Target, the bacterial ribosome maturation factor RimM: MIRVGLIARPHGVRGAVVVTLDNPSSDSLFGVDHVHLGAGGQAPARFEVRRAGPGRKGQVILVLDGVETPEAVDALRGREVLLDEAQLPALEEHEFWIRDLVGLAAFDSDGTSLGRVEEVVDTAEVPVLIVRDGKDEAFVPFSDPYVVEVDLQARRIVVAPVESA

Starting design, a 72-residue minibinder: MEPLDVRRIEYKIVREGGRKRIIITIFHKDEEFTFEQDVDESGYTRVRYIKNAKHPGLVVLAAKLFREIRNQ

This is the structural model for those sequences.
């Protein structure tokens, strides 16, 4: 299951909930028929979604079956909002989840290990991969010619050294 | 990658609606370039591979600065 946000607070008096999205631009909650609400140390509970609508920037308002009062919403504060992977919108060509890129084994064109992708910094223009091997660290723009190949099945990525350009 | 000629760097942190956004402006030669990141605590965010990124040196510099500022 994939966390997409957190229950923040009640919306109105009839038990609608405000969800703060992990990705402010995500539309993953529009059109789903259910969500799972997690809690630390408990199995996630399934809730049917009657309605999803936009809230303020980065927020979605959900109406969930069985959640009909502000008090019921207060009991849900801070729970993770989870989706099954099949509920996520299809990625467009050339799109990747950050979570799928983190942890890839990184190699140069010669097959030399450069370590692993530790982090992706999304600058809104061009994402940058941070590849680490112990104390050695490389910043790789997620762009030609710095990324040669991404193989999610093999959990590996081939990059070209930035400073060799 | 072409050597950088950075004249000035400015940044600000904007907190709005419970969100933290970092905005970095880099003055390179006679131009200014603005980079921004919405910082969240935990996110499953999608990113897009960019076929021909402009100014990859500035993008890398911005990423280094975001990481430093974000950890303040």
């Amino acid at each position: 299951m994939i966390r997409v946000g957190l229950i923040a607070r009640p919306h109105g008096v009839r038990g609608a909930v405000v969800v703060t999205l992990d990705n402010p631009s995500s539309d993953s909650l529009f059109g789903v028929d259910h969500v799972h609400l997690g809690a630390g140390g408990q199995a996630p509970a399934r809730f049917e979604v009657r309605r999803a609508g936009p809230g303020r920037k980065g927020q979605v308002i959900l109406v969930l079956d069985g959640v009909e009062t502000p008090e019921a919403v207060d009991a849900l504060r801070g729970r993770e909002v989870l989706l099954d992977e099949a509920q996520l919108p299809a990625l467009e060509e050339h799109e990747f989840w950050i979570r799928d890129l983190v942890g890839l084994a990184a190699f140069d064109s010669d097959g030399t290990s450069l370590g692993r992708v530790e982090e992706v910094v999304d600058t809104a223009e061009v994402p940058v991969l941070i590849v680490r091997d112990g104390k050695d660290e490389a910043f790789v723009p997620f762009s030609d010619p710095y990324v040669v190949e991404v193989d999610l099945q093999a959990r590996r990525i081939v990059v070209a050294p930035v400073e060799s350009a | 990658m072409e050597p950088l000629d950075v004249r000035r760097i400015e940044y600000k942190i904007v907190r709005e609606g419970g969100r933290k956004r970092i905005i970095i402006t880099i003055f390179h030669k006679d131009e200014e370039f603005t980079f921004e990141q919405d910082v969240d605590e935990s996110g499953y965010t999608r990113v897009r591979y960019i076929k021909n990124a402009k100014h990859p040196g500035l993008v890398v510099l911005a990423a280094k600065l975001f990481r430093e500022i974000r950890n303040q």

The binder's fourth strand pairs with the target backbone from His94 to Ile98, while its helix lies across target Val121, Val128, Ile130 and Phe139. Between them, a binder loop follows target Phe142 to Asp144. Nothing here has been assayed: the structures and all effects on binding are model predictions.

Step 1, R48Y, leaves predicted binding about the same. Binder Arg48, on the fourth strand, forms a salt bridge with target Glu92; tyrosine instead packs against and hydrogen-bonds to target Glu95. One polar contact appears to substitute for another, and Arg48 stays.

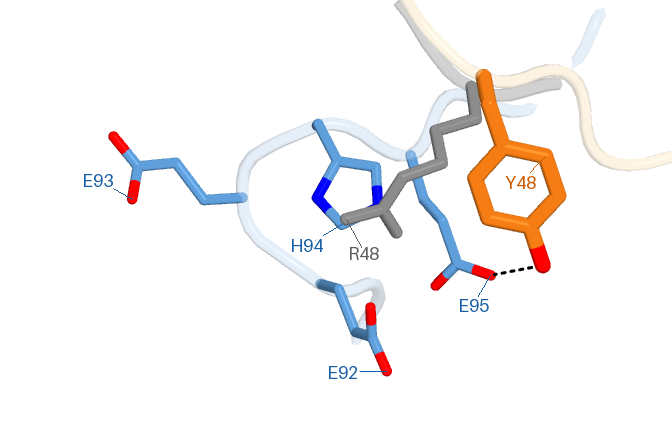
R48Y near target Glu92 and Glu95, with the old side chain gray, the new one orange and target residues blue. Dashes in these pictures mark polar contacts in a single prediction; the text counts only contacts that most of the models share.

Step 2, P56Q, makes no appreciable difference to the modelled interface. Binder Pro56, in the helix, rests on target Tyr146. Glutamine keeps that contact, reaches target Pro141, and hydrogen-bonds to Ser143 and the Asp144 backbone. Binder Ile50 and Ala53 lose backbone hydrogen bonds to that same loop, possibly cancelling the gain. Proline is retained.

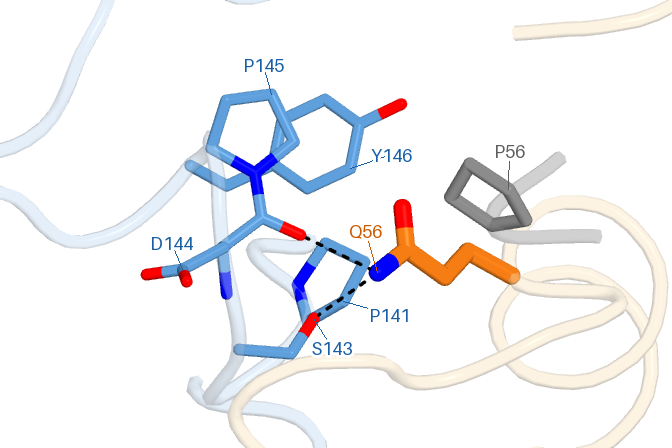
P56Q beside target Pro141, Ser143, Asp144 and Tyr146.

With step 3, E36R+E41Q, the modelled interface improves. Binder Glu36, on the third strand, only grazes target Asp122 to Ala124, whereas Arg36 pairs backbone to backbone with Thr123. In a binder loop, Glu41 has no steady contact, and Gln41 brushes target Ile98, Val120 and Asp122. Removing negative charge near an acidic target loop may let the strand settle closer, though neither substitution is tested alone. Both enter the working design.

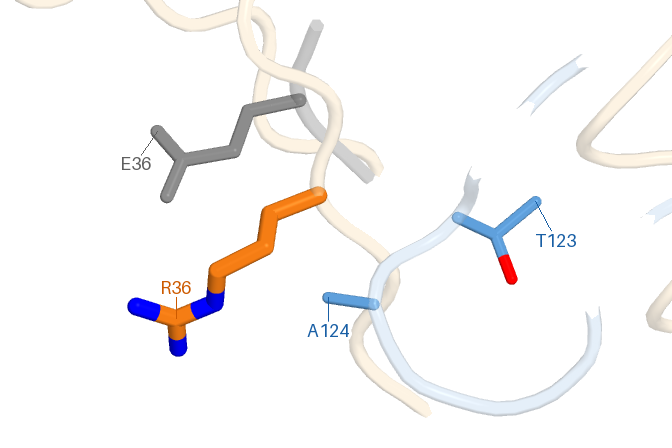
E36R next to target Thr123 and Ala124.

Step 4, G18Y+V47H, is expected to give a much weaker binder. Tyr18 brings a previously unengaged binder loop position onto target Ile7 and Ala8. Binder Val47, on the fourth strand, sits among target Phe96, Ile98, Val120, Asp122, Pro127 and Phe142. Histidine keeps the backbone bond to Phe96 but loses packing with both phenylalanines and Val120. A polar ring probably fits this largely hydrophobic pocket poorly, although losing the loop glycine could also contribute. The pair is dropped.

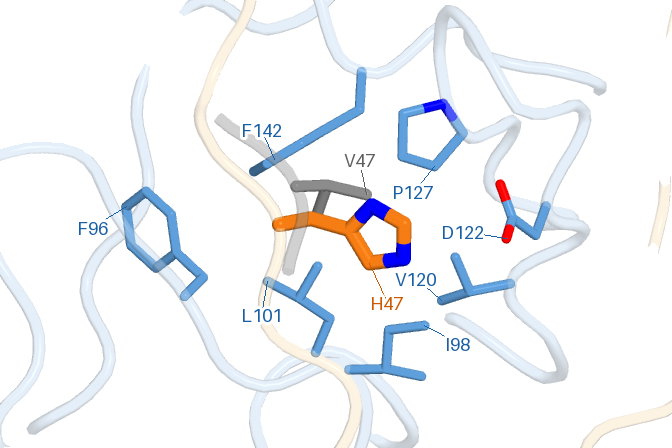
V47H among target Phe96, Ile98, Val120, Pro127 and Phe142.

Predicted binding is stronger after step 5, Q37H. Binder Gln37, on the third strand, hardly reaches target Val121 and Asp122. Histidine packs on the valine and hydrogen-bonds to the aspartate's backbone, plausibly because its ring offers both a flat face and a polar nitrogen. Elsewhere, binder Phe35 gains packing on target Thr123, and binder Glu16 a salt bridge to target Lys57. His37 joins the working design.

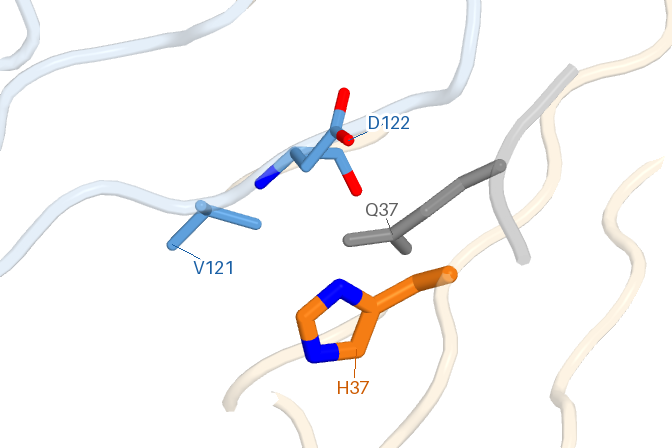
Q37H against target Val121 and Asp122.

In step 6, R19K+A63R, the modelled interface deteriorates sharply. Binder Arg19, on the second strand, hydrogen-bonds to the backbone of target Leu21 and Asp22, forms a salt bridge with Asp22 and packs on Pro24; lysine holds none of this. In the helix, binder Ala63 faces target Val121, Val128 and Phe139. Arginine there adds contact with target Ile130 and a salt bridge to Glu119, but puts bulk and charge on a hydrophobic patch. Either substitution could be responsible, and neither is kept.

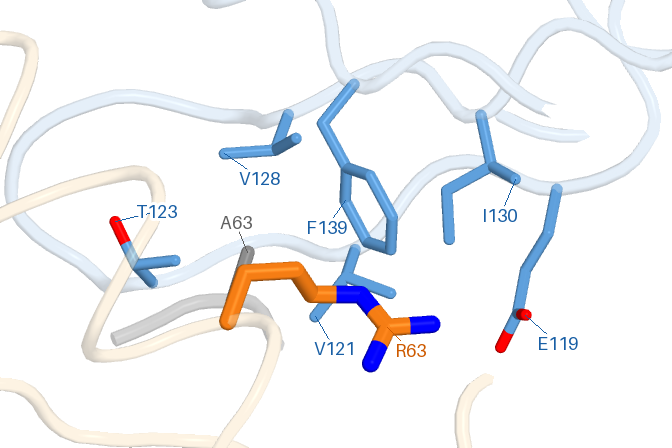
A63R with target Glu119, Val121, Val128, Ile130 and Phe139.

Step 7, R19N, has little effect on predicted binding. The short asparagine gives up the contacts of binder Arg19 and only skims target Leu21. Those contacts therefore seem dispensable, which points to A63R as the likelier cause of the loss in step 6. The working design keeps Arg19.

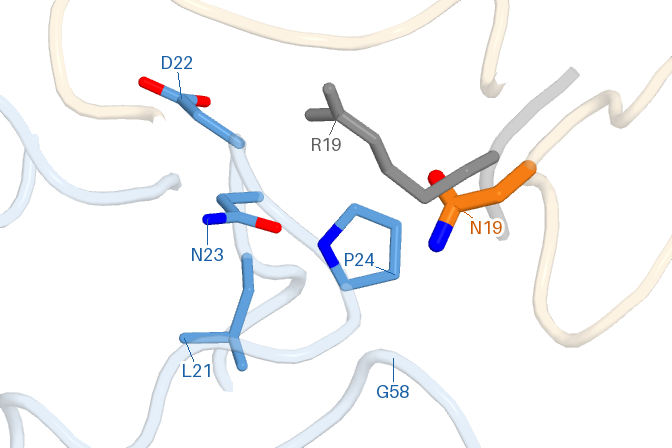
R19N near target Leu21, Asp22 and Pro24.

The modelled interface holds level in step 8, T45S. Binder Thr45, just before the fourth strand, both packs on target Ile98 and pairs with its backbone. Serine, a methyl group smaller, keeps only the pairing, suggesting that the main chain matters more here. Threonine remains.

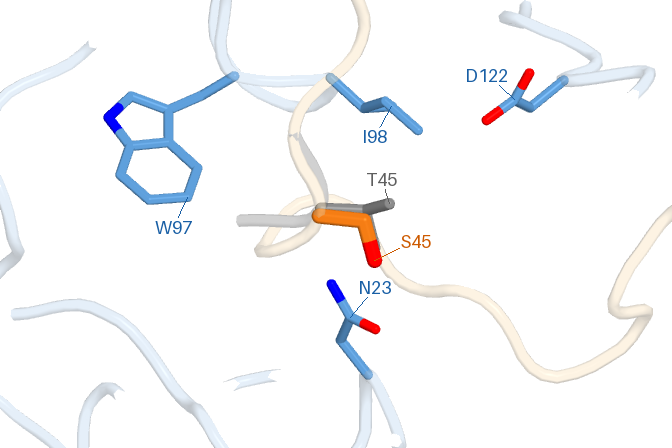
T45S beside target Trp97 and Ile98.

Step 9, R36T+N52H, is expected to bind about as well as the working design. Thr36 loses the packing of binder Arg36 on target Ala124 but preserves the backbone bonds to Thr123 and Ala124. In the binder loop, Asn52 has a backbone hydrogen bond to target Asp144, while His52 merely brushes Ser143. The strand pairing evidently does not require arginine. Neither substitution is adopted.

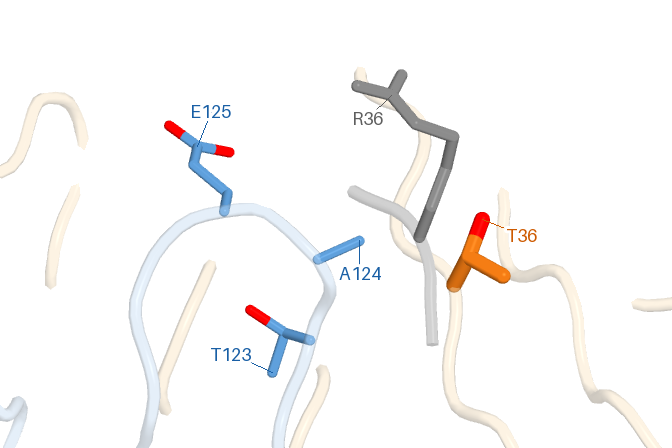
R36T alongside target Thr123, Ala124 and Glu125.

Step 10, G43W, brings no clear shift in predicted binding. Binder Gly43, in a loop, makes backbone bonds with target Ile98 and Arg99. Tryptophan loses the first but packs on target Arg99 and Val102, perhaps an even exchange. Glycine stays.

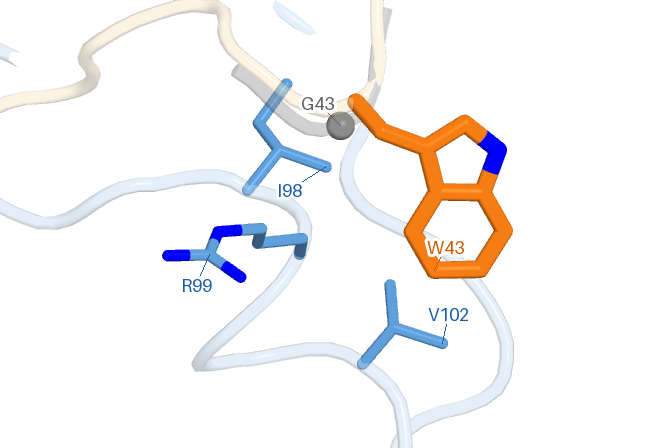
G43W near target Ile98, Arg99 and Val102.

After step 11, M1F, the modelled interface is essentially as good as before. The binder's terminal Met1 lies on target Tyr146, and phenylalanine extends the contact to Pro141 and Val162. Extra packing may be worth little at a potentially mobile chain end, and it is not carried forward.

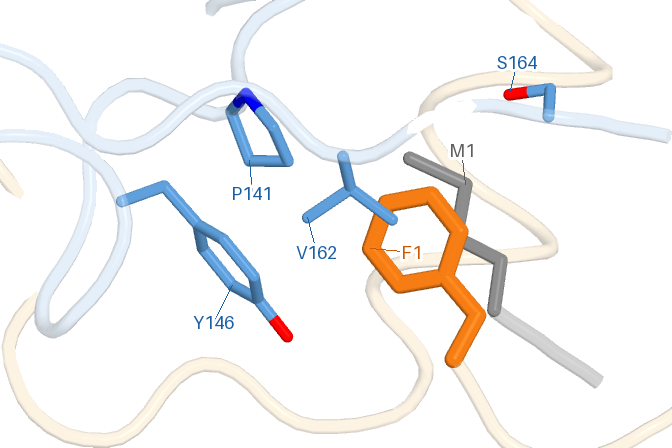
M1F with target Pro141, Tyr146 and Val162.

Step 12, G43R+K51F, leaves predicted binding roughly unchanged. Arg43 retains the backbone bonds of binder Gly43 and adds packing on target Arg99. Binder Lys51, in the loop after the fourth strand, scarcely meets target Ser143 and Asp144; phenylalanine packs on His94 instead. The added contacts bring no evident benefit, so both are set aside.

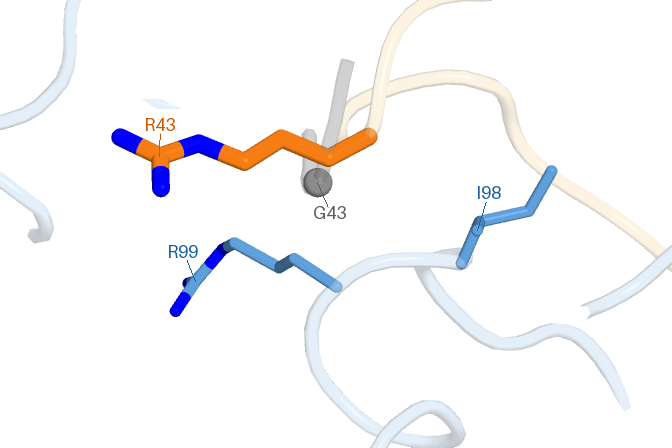
G43R next to target Ile98 and Arg99.

Step 13, F35K+Y49H, is expected to yield a weaker binder. Binder Phe35, on the third strand, packs on target Thr123 and Glu125; lysine trades this for salt bridges to Asp122 and Glu125. Binder Tyr49 lies against target Phe142 to Asp144 and Val147, and histidine keeps those contacts while adding hydrogen bonds. The contacts alone do not explain the decline. New polar bonds may fail to repay the loss of larger aromatic surfaces, but the substitutions cannot be separated. Both are discarded.

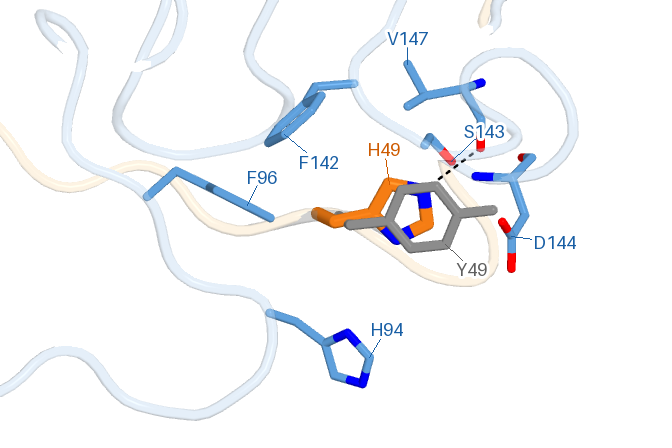
Y49H among target His94, Phe142, Ser143, Asp144 and Val147.

Predicted binding hardly moves in step 14, G17E+F66A. Binder Gly17, in a loop, is at the fringe of target Lys57, and glutamate finds no steady partner. In the helix, alanine gives up most of binder Phe66's packing on target Val121 and Thr123, so that ring appears nonessential. The working design is unchanged.

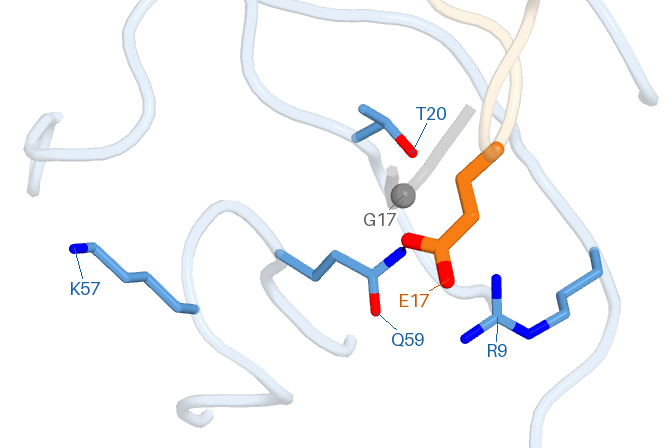
G17E near target Arg9, Thr20, Lys57 and Gln59.

Step 15, G43L, neither improves nor degrades the modelled interface appreciably. Leucine packs on target Arg99 and keeps binder Gly43's backbone bond to it, but loses the one to Ile98. Every side chain tried here preserves the Arg99 bond, which may explain the tolerance. Gly43 is kept.

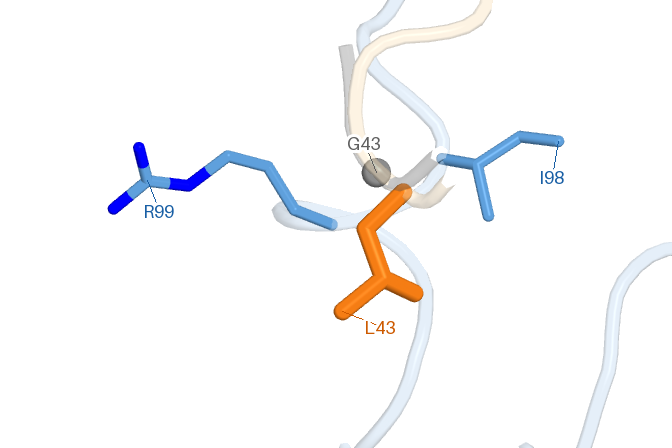
G43L beside target Ile98 and Arg99.

With step 16, M1A, predicted binding is about level. Alanine loses the contact between binder Met1 and target Tyr146. Since neither enlarging nor trimming this side chain matters much, the terminus seems to contribute little. Met1 stays.

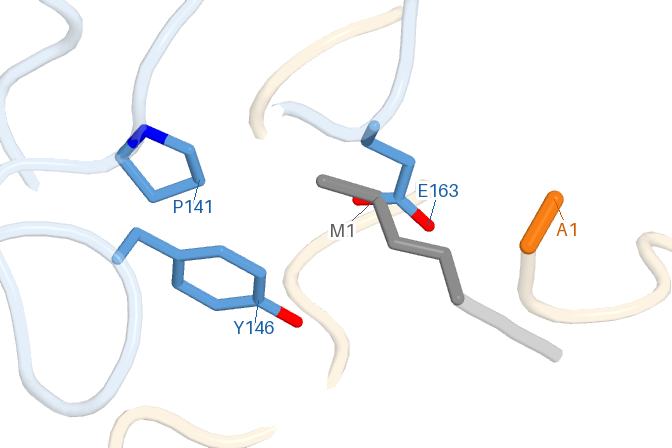
M1A near target Pro141, Tyr146 and Glu163.

The best design overall carries E36R+Q37H+E41Q. Its interface is confidently modelled, with Gln41 now packing on target Ile98 and hydrogen-bonding to the Val120 backbone, and it is expected to be a much stronger binder than the starting design.

Final design: MEPLDVRRIEYKIVREGGRKRIIITIFHKDEEFTFRHDVDQSGYTRVRYIKNAKHPGLVVLAAKLFREIRNQ

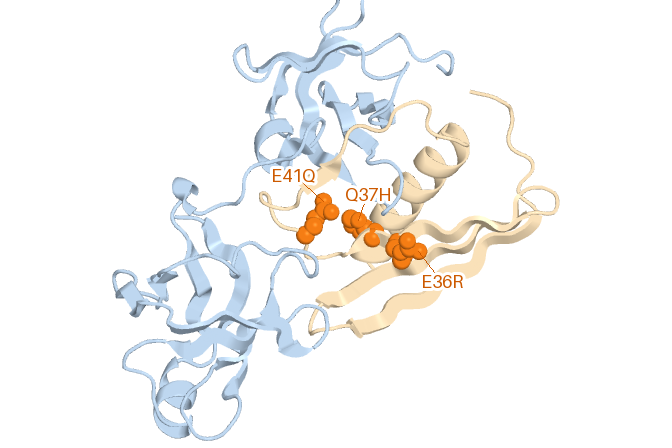
The final complex, with the target pale blue, the binder pale orange and side chains that differ from the start as orange spheres.

The predictions favor a binder that pairs its backbone with target His94 to Ile98, Thr123 to Ala124 and Phe142 to Asp144. Along the acidic Asp122 loop, they favor histidine at binder position 37, and arginine or threonine at 36 with glutamine at 41 over the original glutamates. Judging from paired substitutions, binder position 47 is best left a compact hydrophobic residue, 63 small and nonpolar against the Val121, Val128 and Phe139 patch, and 35 and 49 phenylalanine and tyrosine. Binder positions 1, 19, 43, 45, 48, 56 and 66 tolerate change without predicted gain. The main thing to avoid appears to be bulky polar or charged side chains on the target's hydrophobic surfaces, even when they offer a new salt bridge.